# Reshaping a minibinder against a DUF309 domain-containing protein

The surface this binder covers on its target, a DUF309 domain-containing protein, is built mostly from helices and a connecting loop. A patch of tryptophan, histidine and aliphatic side chains lies beside a basic stretch of arginines and lysine. All structures here are modeled, so read every effect on binding as a prediction, not a measurement.

Target sequence: MNRIPKKSTIAVDRTRLHEFSLTPLQQEKFEKGRSLFNEGKFWEAHEAWEDVWKEREEEGRIFFQGIIQAAAAFHLVFVHPRLSGARRNILKSLAILDLFPPSYLKINVDELRSSLKEALAAINASDASPQSRISNSLLPRL

Starting minibinder, 64 residues: SENFRLSPEQDALLVRLGKVKYKIADDDIEKQNEAAAYILMKSSHIKTVAAFIAKVKAELAKLQ

Co-folded model of the target and the binder:
Amino acid sequence: MNRIPKKSTIAVDRTRLHEFSLTPLQQEKFEKGRSLFNEGKFWEAHEAWEDVWKEREEEGRIFFQGIIQAAAAFHLVFVHPRLSGARRNILKSLAILDLFPPSYLKINVDELRSSLKEALAAINASDASPQSRISNSLLPRL
Amino acid sequence: SENFRLSPEQDALLVRLGKVKYKIADDDIEKQNEAAAYILMKSSHIKTVAAFIAKVKAELAKLQ
């Protein structure tokens, strides 16, 4: 599982999460990941952001793990449904994103958290009512 | 895709591939589920259940 994020968030020092500058190439990969995510190409967004994450050492780099796990969650809701995996990835993503301010690296973190919580609620409703369906209206935008 | 839904038997094949490929213990259910999710994500280009399961079976055959 070389491509699965491995870092724990438990010991994160929140005072060290100030934004940092990306190199021009890293910025390009980050923006490509945003575009891919908004197109529903969640694995490709995951790969682009993982490439940036690997090159950083700042405490705030865990942010990429948070949006990577969000991409995993939405893939498992909408592309290759496996809702137990989606739930787990939502919870891991929210645990990371809860450490960050409402906006970080020009991502609307509050809106992403809201989208993840709506998806989680829809998954939970699906468990309680076998006939309920998760609507494509829940697809996120960054 | 709209019709990408694994049957229980097909999901068990996916879980088995994850266990064999990543050497995951039979009692480590959390890691088994992580591996299954990863394999599905990595296969994002595969649009049908039939094609995905063919890939899972082919990978299992290589690992045995």

The binder makes most of its contacts through helix 2, with help from helix 1 and nearby loops. Each round applies substitutions to the current lead, meaning the best design so far, which is initially the starting sequence.

## Helix 2 and its flanking contacts

In round 1, binding with K31W, E34Q and M41I is predicted to worsen sharply. In the lead's helix 2, K31 grazes target M1, E34 pairs with target K92, and M41 nestles among target W43, H46, A72 and H75. The variant has no reliable placement. Losing a charge or putting a branched side chain at 41 could each hurt, but their effects cannot be separated.

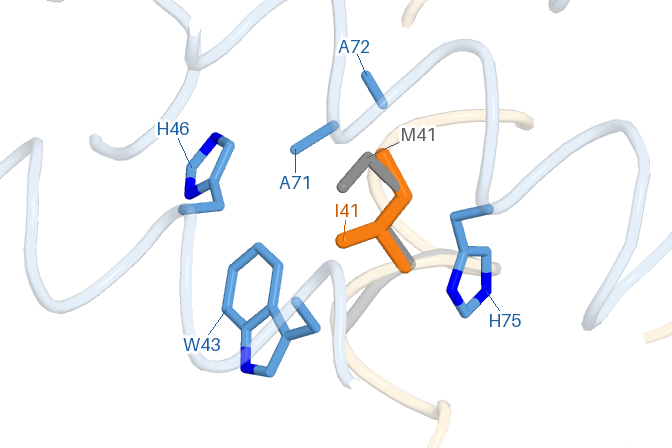
Binder M41I, overlaid on the earlier pose near target W43, H46, A72 and H75, with the old side chain gray, the new one orange and target residues blue. Here and below, any dashes link polar atoms that lie close in one sampled model; the text follows the consensus of the predictions, so the two can differ.

Swapping in F4R, L14Q and N33L in round 2 is expected to leave a much weaker binder. The lead's loop residue F4 rests on target H80 and P81, L14 on helix 1 skims target R82, and N33 on helix 2 hydrogen-bonds to that arginine. No dependable complex emerges, possibly because an aromatic contact and a polar partner disappear together.

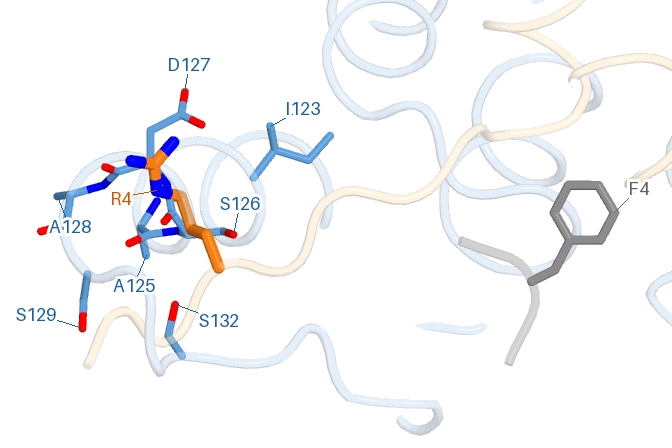
Binder F4R, overlaid on the earlier pose, with target residues including S126, D127 and S129.

The L40D variant of round 3 is predicted to show far weaker binding than the current lead. Binder L40, on helix 2, lies against target L76, H80 and R82, while its backbone hydrogen-bonds to target H75 and H80. Aspartate yields no convincing fit. Even with an arginine nearby, partly burying a charge probably cannot replace leucine's hydrophobic packing.

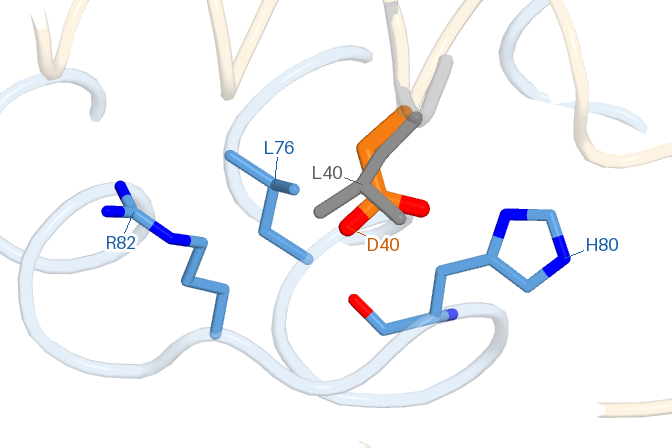
Binder L40D, overlaid on the earlier pose beside target L76, H80 and R82.

In round 4, modeled binding with M41Y worsens greatly. Methionine can bend into the space between target W43, H46, A72 and H75, whereas the tyrosine variant finds no clear position. A rigid, bulky ring is likely the wrong shape for this pocket.

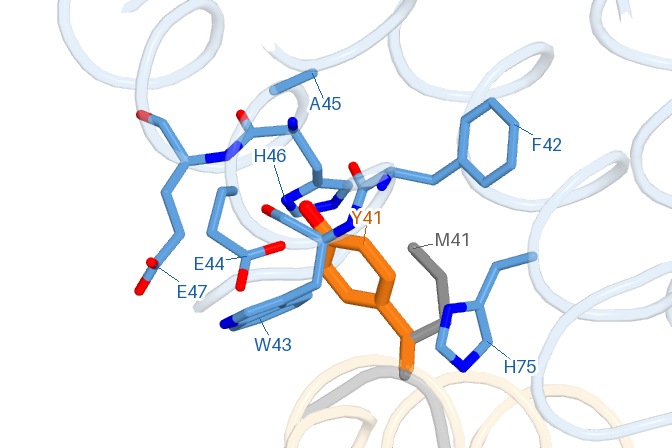
Binder M41Y, overlaid on the earlier pose near target W43, E44, H46 and H75.

Round 5 swaps in D11S, V15I and K42L, leaving a much weaker predicted binder. On the lead's helix 1, D11 forms a salt bridge with target R82 and V15 brushes it; on helix 2, K42 leans on target W43. The variant's placement is uncertain. Losing the salt bridge is a plausible cause, though it is not isolated.

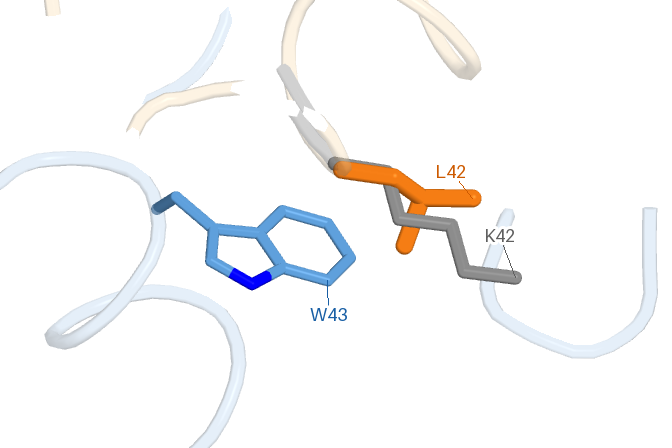
Binder K42L, overlaid on the earlier pose beside target W43.

The S43G variant in round 6 is expected to bind more weakly than the current lead. Either residue, at the end of binder helix 2, only grazes target H80. Elsewhere, binder M41 gains contact with target L76, but binder F4, N33 and Y38 lose their packing against target P81, R88 and W43, respectively. Glycine's flexibility may loosen the helix end and unsettle the interface.

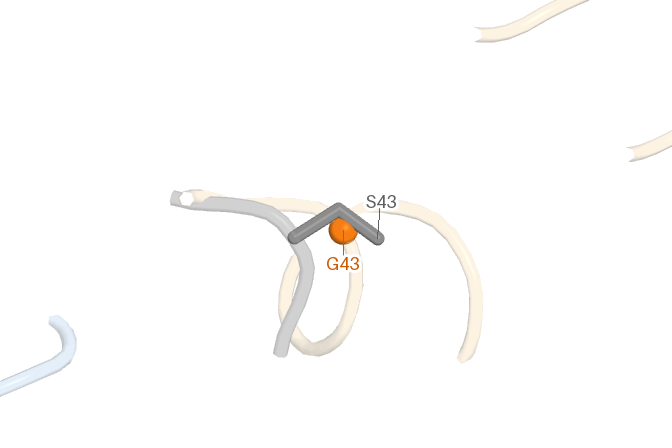
Binder S43G, with no target residue close enough to draw.

In round 7, binding with Y38Q is predicted to fall steeply. The tyrosine on binder helix 2 spreads across target R3, I4 and W43, and without it no trustworthy arrangement appears. Glutamine presumably lacks the broad, flat surface these contacts need.

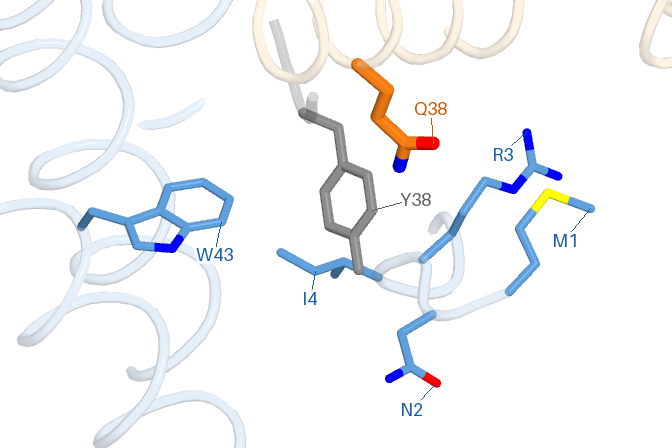
Binder Y38Q with target M1, N2, R3, I4 and W43.

Swapping in L40V in round 8 is expected to weaken binding severely. Valine keeps the site hydrophobic, yet the binder no longer docks convincingly. Being shorter, it may not reach target L76, H80 and R82, and its β-branch suits a helix less well. Together with L40D, this suggests that shape matters as well as greasiness.

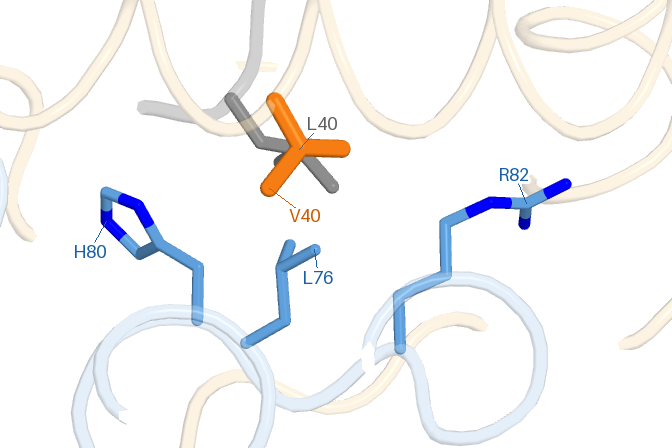
Binder L40V beside target L76, H80 and R82.

## The target's basic stretch and its neighbors

Round 9's variant, with S1Q, E34L and A36K, is predicted to bind far more weakly than the current lead. The lead's S1 makes a backbone hydrogen bond with target V79, E34 pairs with target K92, and A36 on helix 2 sits against target R82. The variant has no settled pose. Removing an acid and adding a lysine probably clashes with this positive surface.

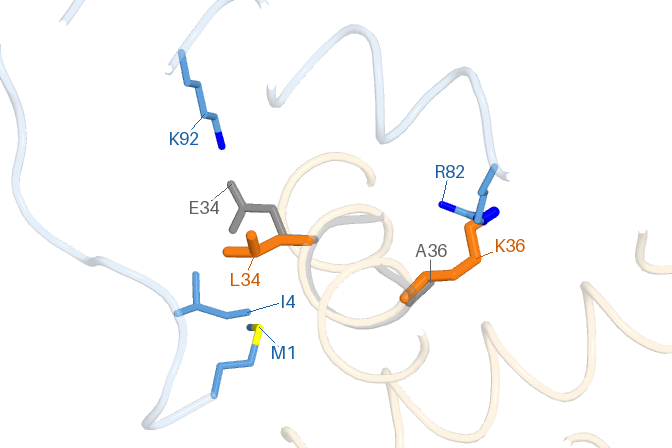
Binder E34L and A36K, overlaid on the earlier pose with target M1, I4, R82 and K92.

In round 10, predicted binding with E34D improves. The binder's glutamate touches target M1 and pairs with target K92; aspartate gives up the methionine contact and forms salt bridges with target R88 and K92. Binder E30 also gains packing against target R88. The shorter side chain seems to place the same charge more usefully, and this variant becomes the current lead.

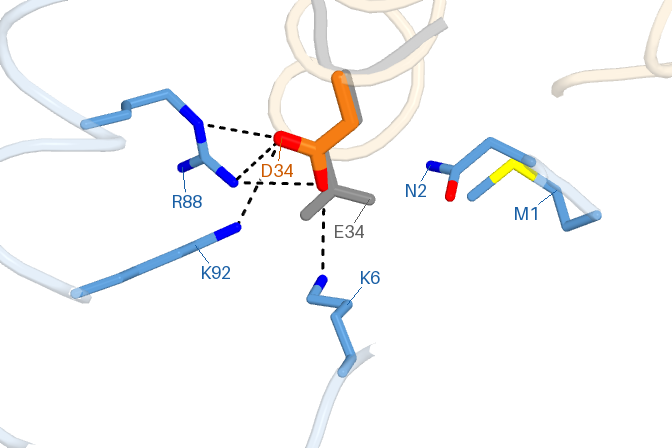
Binder E34D with target M1, N2, K6, R88 and K92.

Swapping in R5Y, D11K and Y22L in round 11 is expected to leave a far weaker binder. In the lead, loop residue R5 has no lasting contact, D11 pairs with target R82, and Y22 on helix 1 covers target M1. No reliable pose remains. Reversing the charge next to an arginine is the obvious suspect, though the other substitutions may contribute.

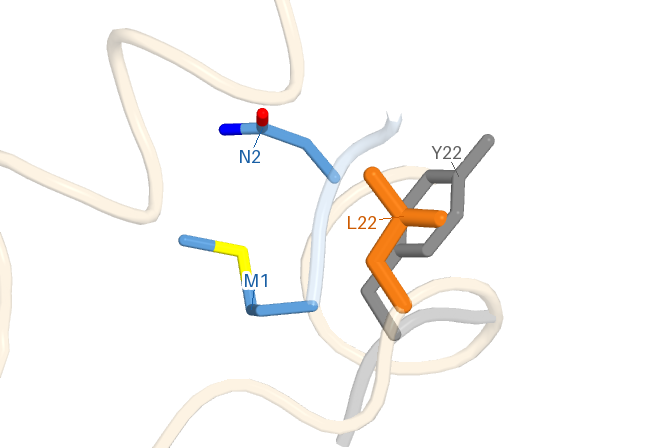
Binder Y22L, overlaid on the earlier pose near target M1 and N2.

The F4Y, L14F and M41I variant of round 12 shows much weaker computed binding than the current lead. It enlarges binder side chains facing target H80, P81 and R82, replaces the methionine lying against target W43, A72 and H75, and cannot be placed with confidence. M41I also appears in round 1, which casts suspicion on it, but neither round tests it alone.

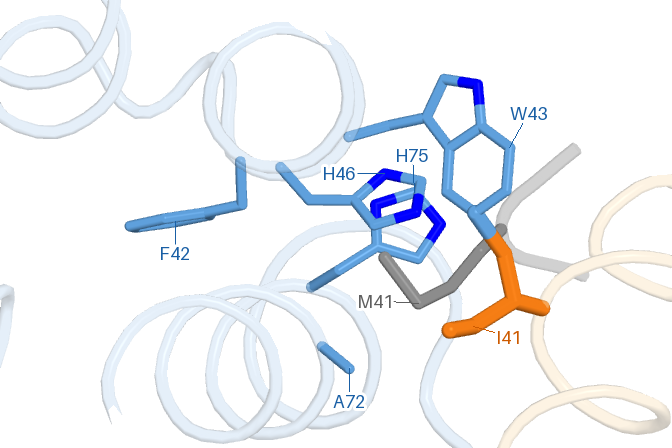
Binder M41I with target F42, W43, H46, A72 and H75.

In round 13, binding with N33E, D34Q and A36Y is predicted to worsen drastically. The lead's N33 hydrogen-bonds to target R82, its A36 just reaches that residue, and its D34 bridges target R88 and K92. The variant lacks a credible pose. Neutralizing position 34 or crowding position 36 could be responsible, and the effect of N33E cannot be read separately.

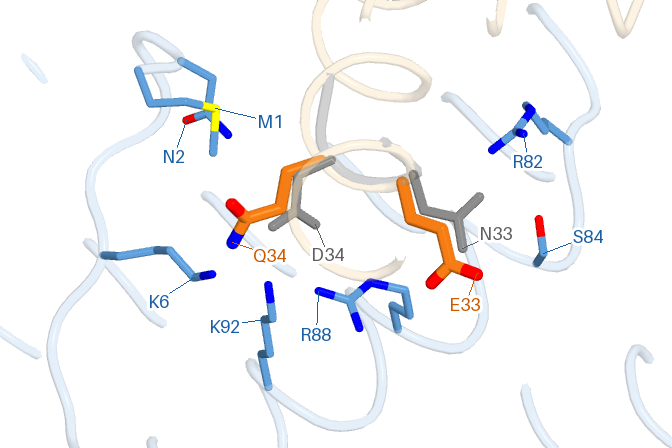
Binder N33E and D34Q, overlaid on the earlier pose near target R82, S84, R88 and K92.

Round 14 swaps in F4W, E30D and M41Y, giving a much weaker predicted binder. Binder W4 keeps target H80 but loses P81, binder D30 pairs with target R88 and K92, and binder Y41 keeps target W43 and H75 but loses A72. The whole pose shifts. Binder R5, I29 and A37 pick up contacts, while D34 loses its salt bridges and L40 its backbone bond to target H75. As in round 4, tyrosine may fit the pocket poorly.

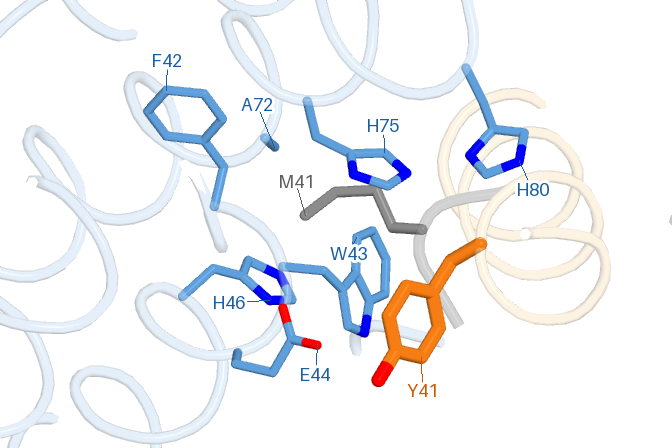
Binder M41Y with target W43, H46, A72, H75 and H80.

## Helix 2 opposite target R82, S84 and R88

The N33Q variant in round 15 is expected to bind on par with the current lead. Glutamine preserves the hydrogen bond to target R82 and the packing against target R88, and binder E30 gains a salt bridge to target K92. A longer neutral amide seems to be tolerated without adding much, so the lead keeps N33.

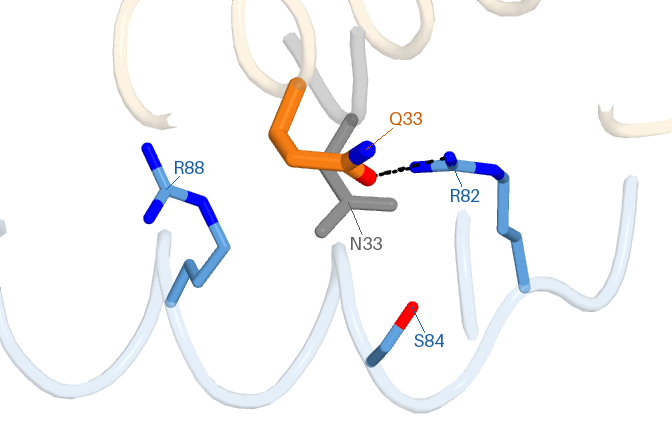
Binder N33Q beside target R82, S84 and R88.

In round 16, modeled binding with E30P, N33E and S43A improves. Binder E33 turns the hydrogen bond with target R82 into a salt bridge and also hydrogen-bonds to target S84. Binder P30 gives up a salt bridge and only skims target R88, while binder A43, like the serine, hardly meets target H80. The new charge pair may help, as may proline early in helix 2 and helix-friendly alanine at its end, but none is isolated. All three join D34 in the current lead.

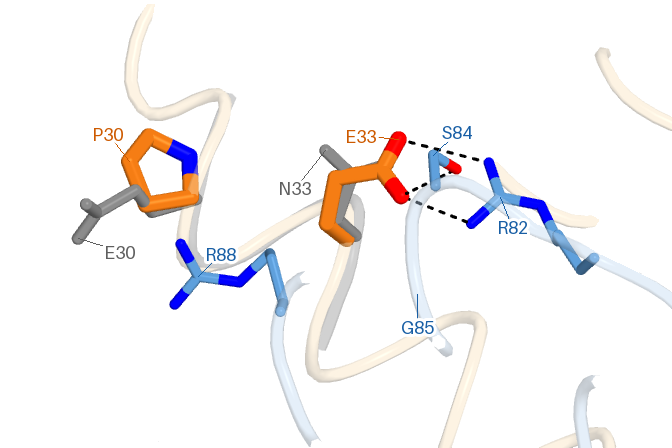
Binder N33E and E30P with target R82, S84, G85 and R88.

Swapping in A37D in round 17 is predicted to leave an about equally good binder. The alanine lightly touches target L76 and N89; aspartate presses against target L76 and pairs with target R82 and R88. Binder E33 and M41 gain contacts too, but E33 loses its bond to target S84, and binder L40 loses its hold on target H75 and L76. Gains and losses apparently cancel, and A37 stays.

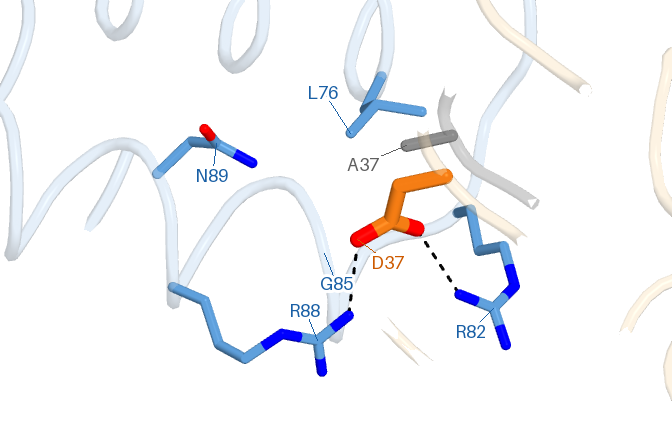
Binder A37D with target L76, R82, G85, R88 and N89.

The E33Q, A43S and A61K variant of round 18 is expected to show far weaker binding than the current lead. Binder Q33 keeps only a hydrogen bond to target R82, losing the salt bridge and the link to target S84. Binder position 43 still grazes target H80, and position 61 on helix 3 has no persistent contact either way. The lost charge is the likeliest explanation, though effects on the binder's helices remain possible.

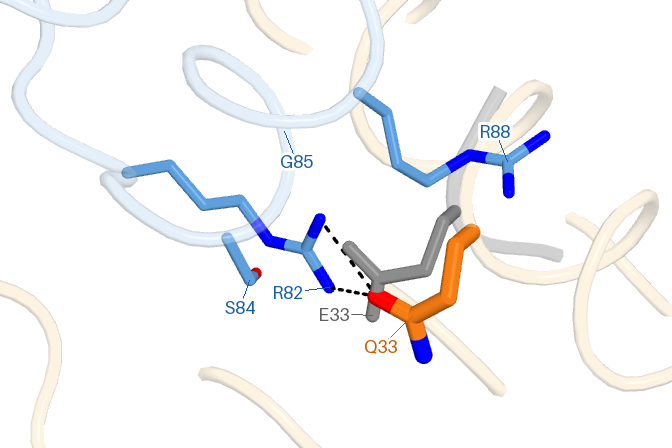
Binder E33Q with target R82, S84, G85 and R88.

## The whole interface

The best design overall comes from round 16 and carries E30P, N33E, E34D and S43A. It is predicted to bind far better than the starting design, with a confidently modeled interface.

Final sequence: SENFRLSPEQDALLVRLGKVKYKIADDDIPKQEDAAAYILMKASHIKTVAAFIAKVKAELAKLQ

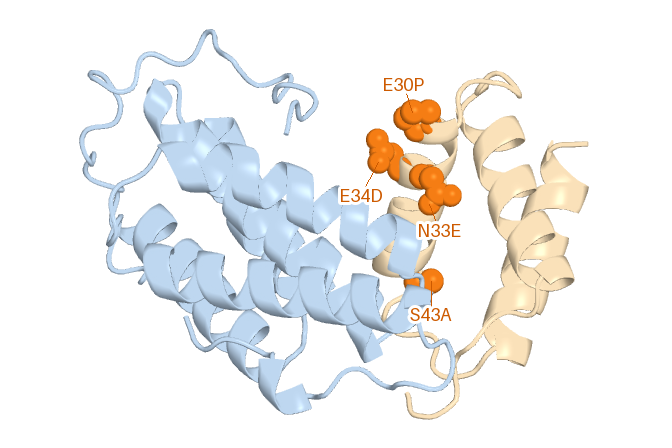
The final complex, with the target pale blue, the binder pale orange and side chains that differ from the start as orange spheres.

The predictions favor a closely fitted hydrophobic center on binder helix 2: tyrosine at 38 against target W43, leucine at 40 against target L76, H80 and R82, and flexible methionine at 41 among target W43, H46, A72 and H75. Every single substitution tried at these positions is very costly. Binder F4 and K42 add packing around them, and the backbones of binder L40 and I46 hydrogen-bond to target H80.

Beside that center, the predictions favor well-placed acids. Aspartate at binder position 34, facing target R88 and K92, has the cleanest support. Binder E33 and D11 pair with target R82, although the evidence for them, as for P30 and A43, comes from combined substitutions. A further acid at 37 brings no net gain.

On the binder, the models argue against charge or a shorter branched side chain at 40, tyrosine at 41, glutamine at 38 and glycine at 43. More tentatively, they also argue against removing the acids at 11, 33 and 34 or pointing lysines toward target R82.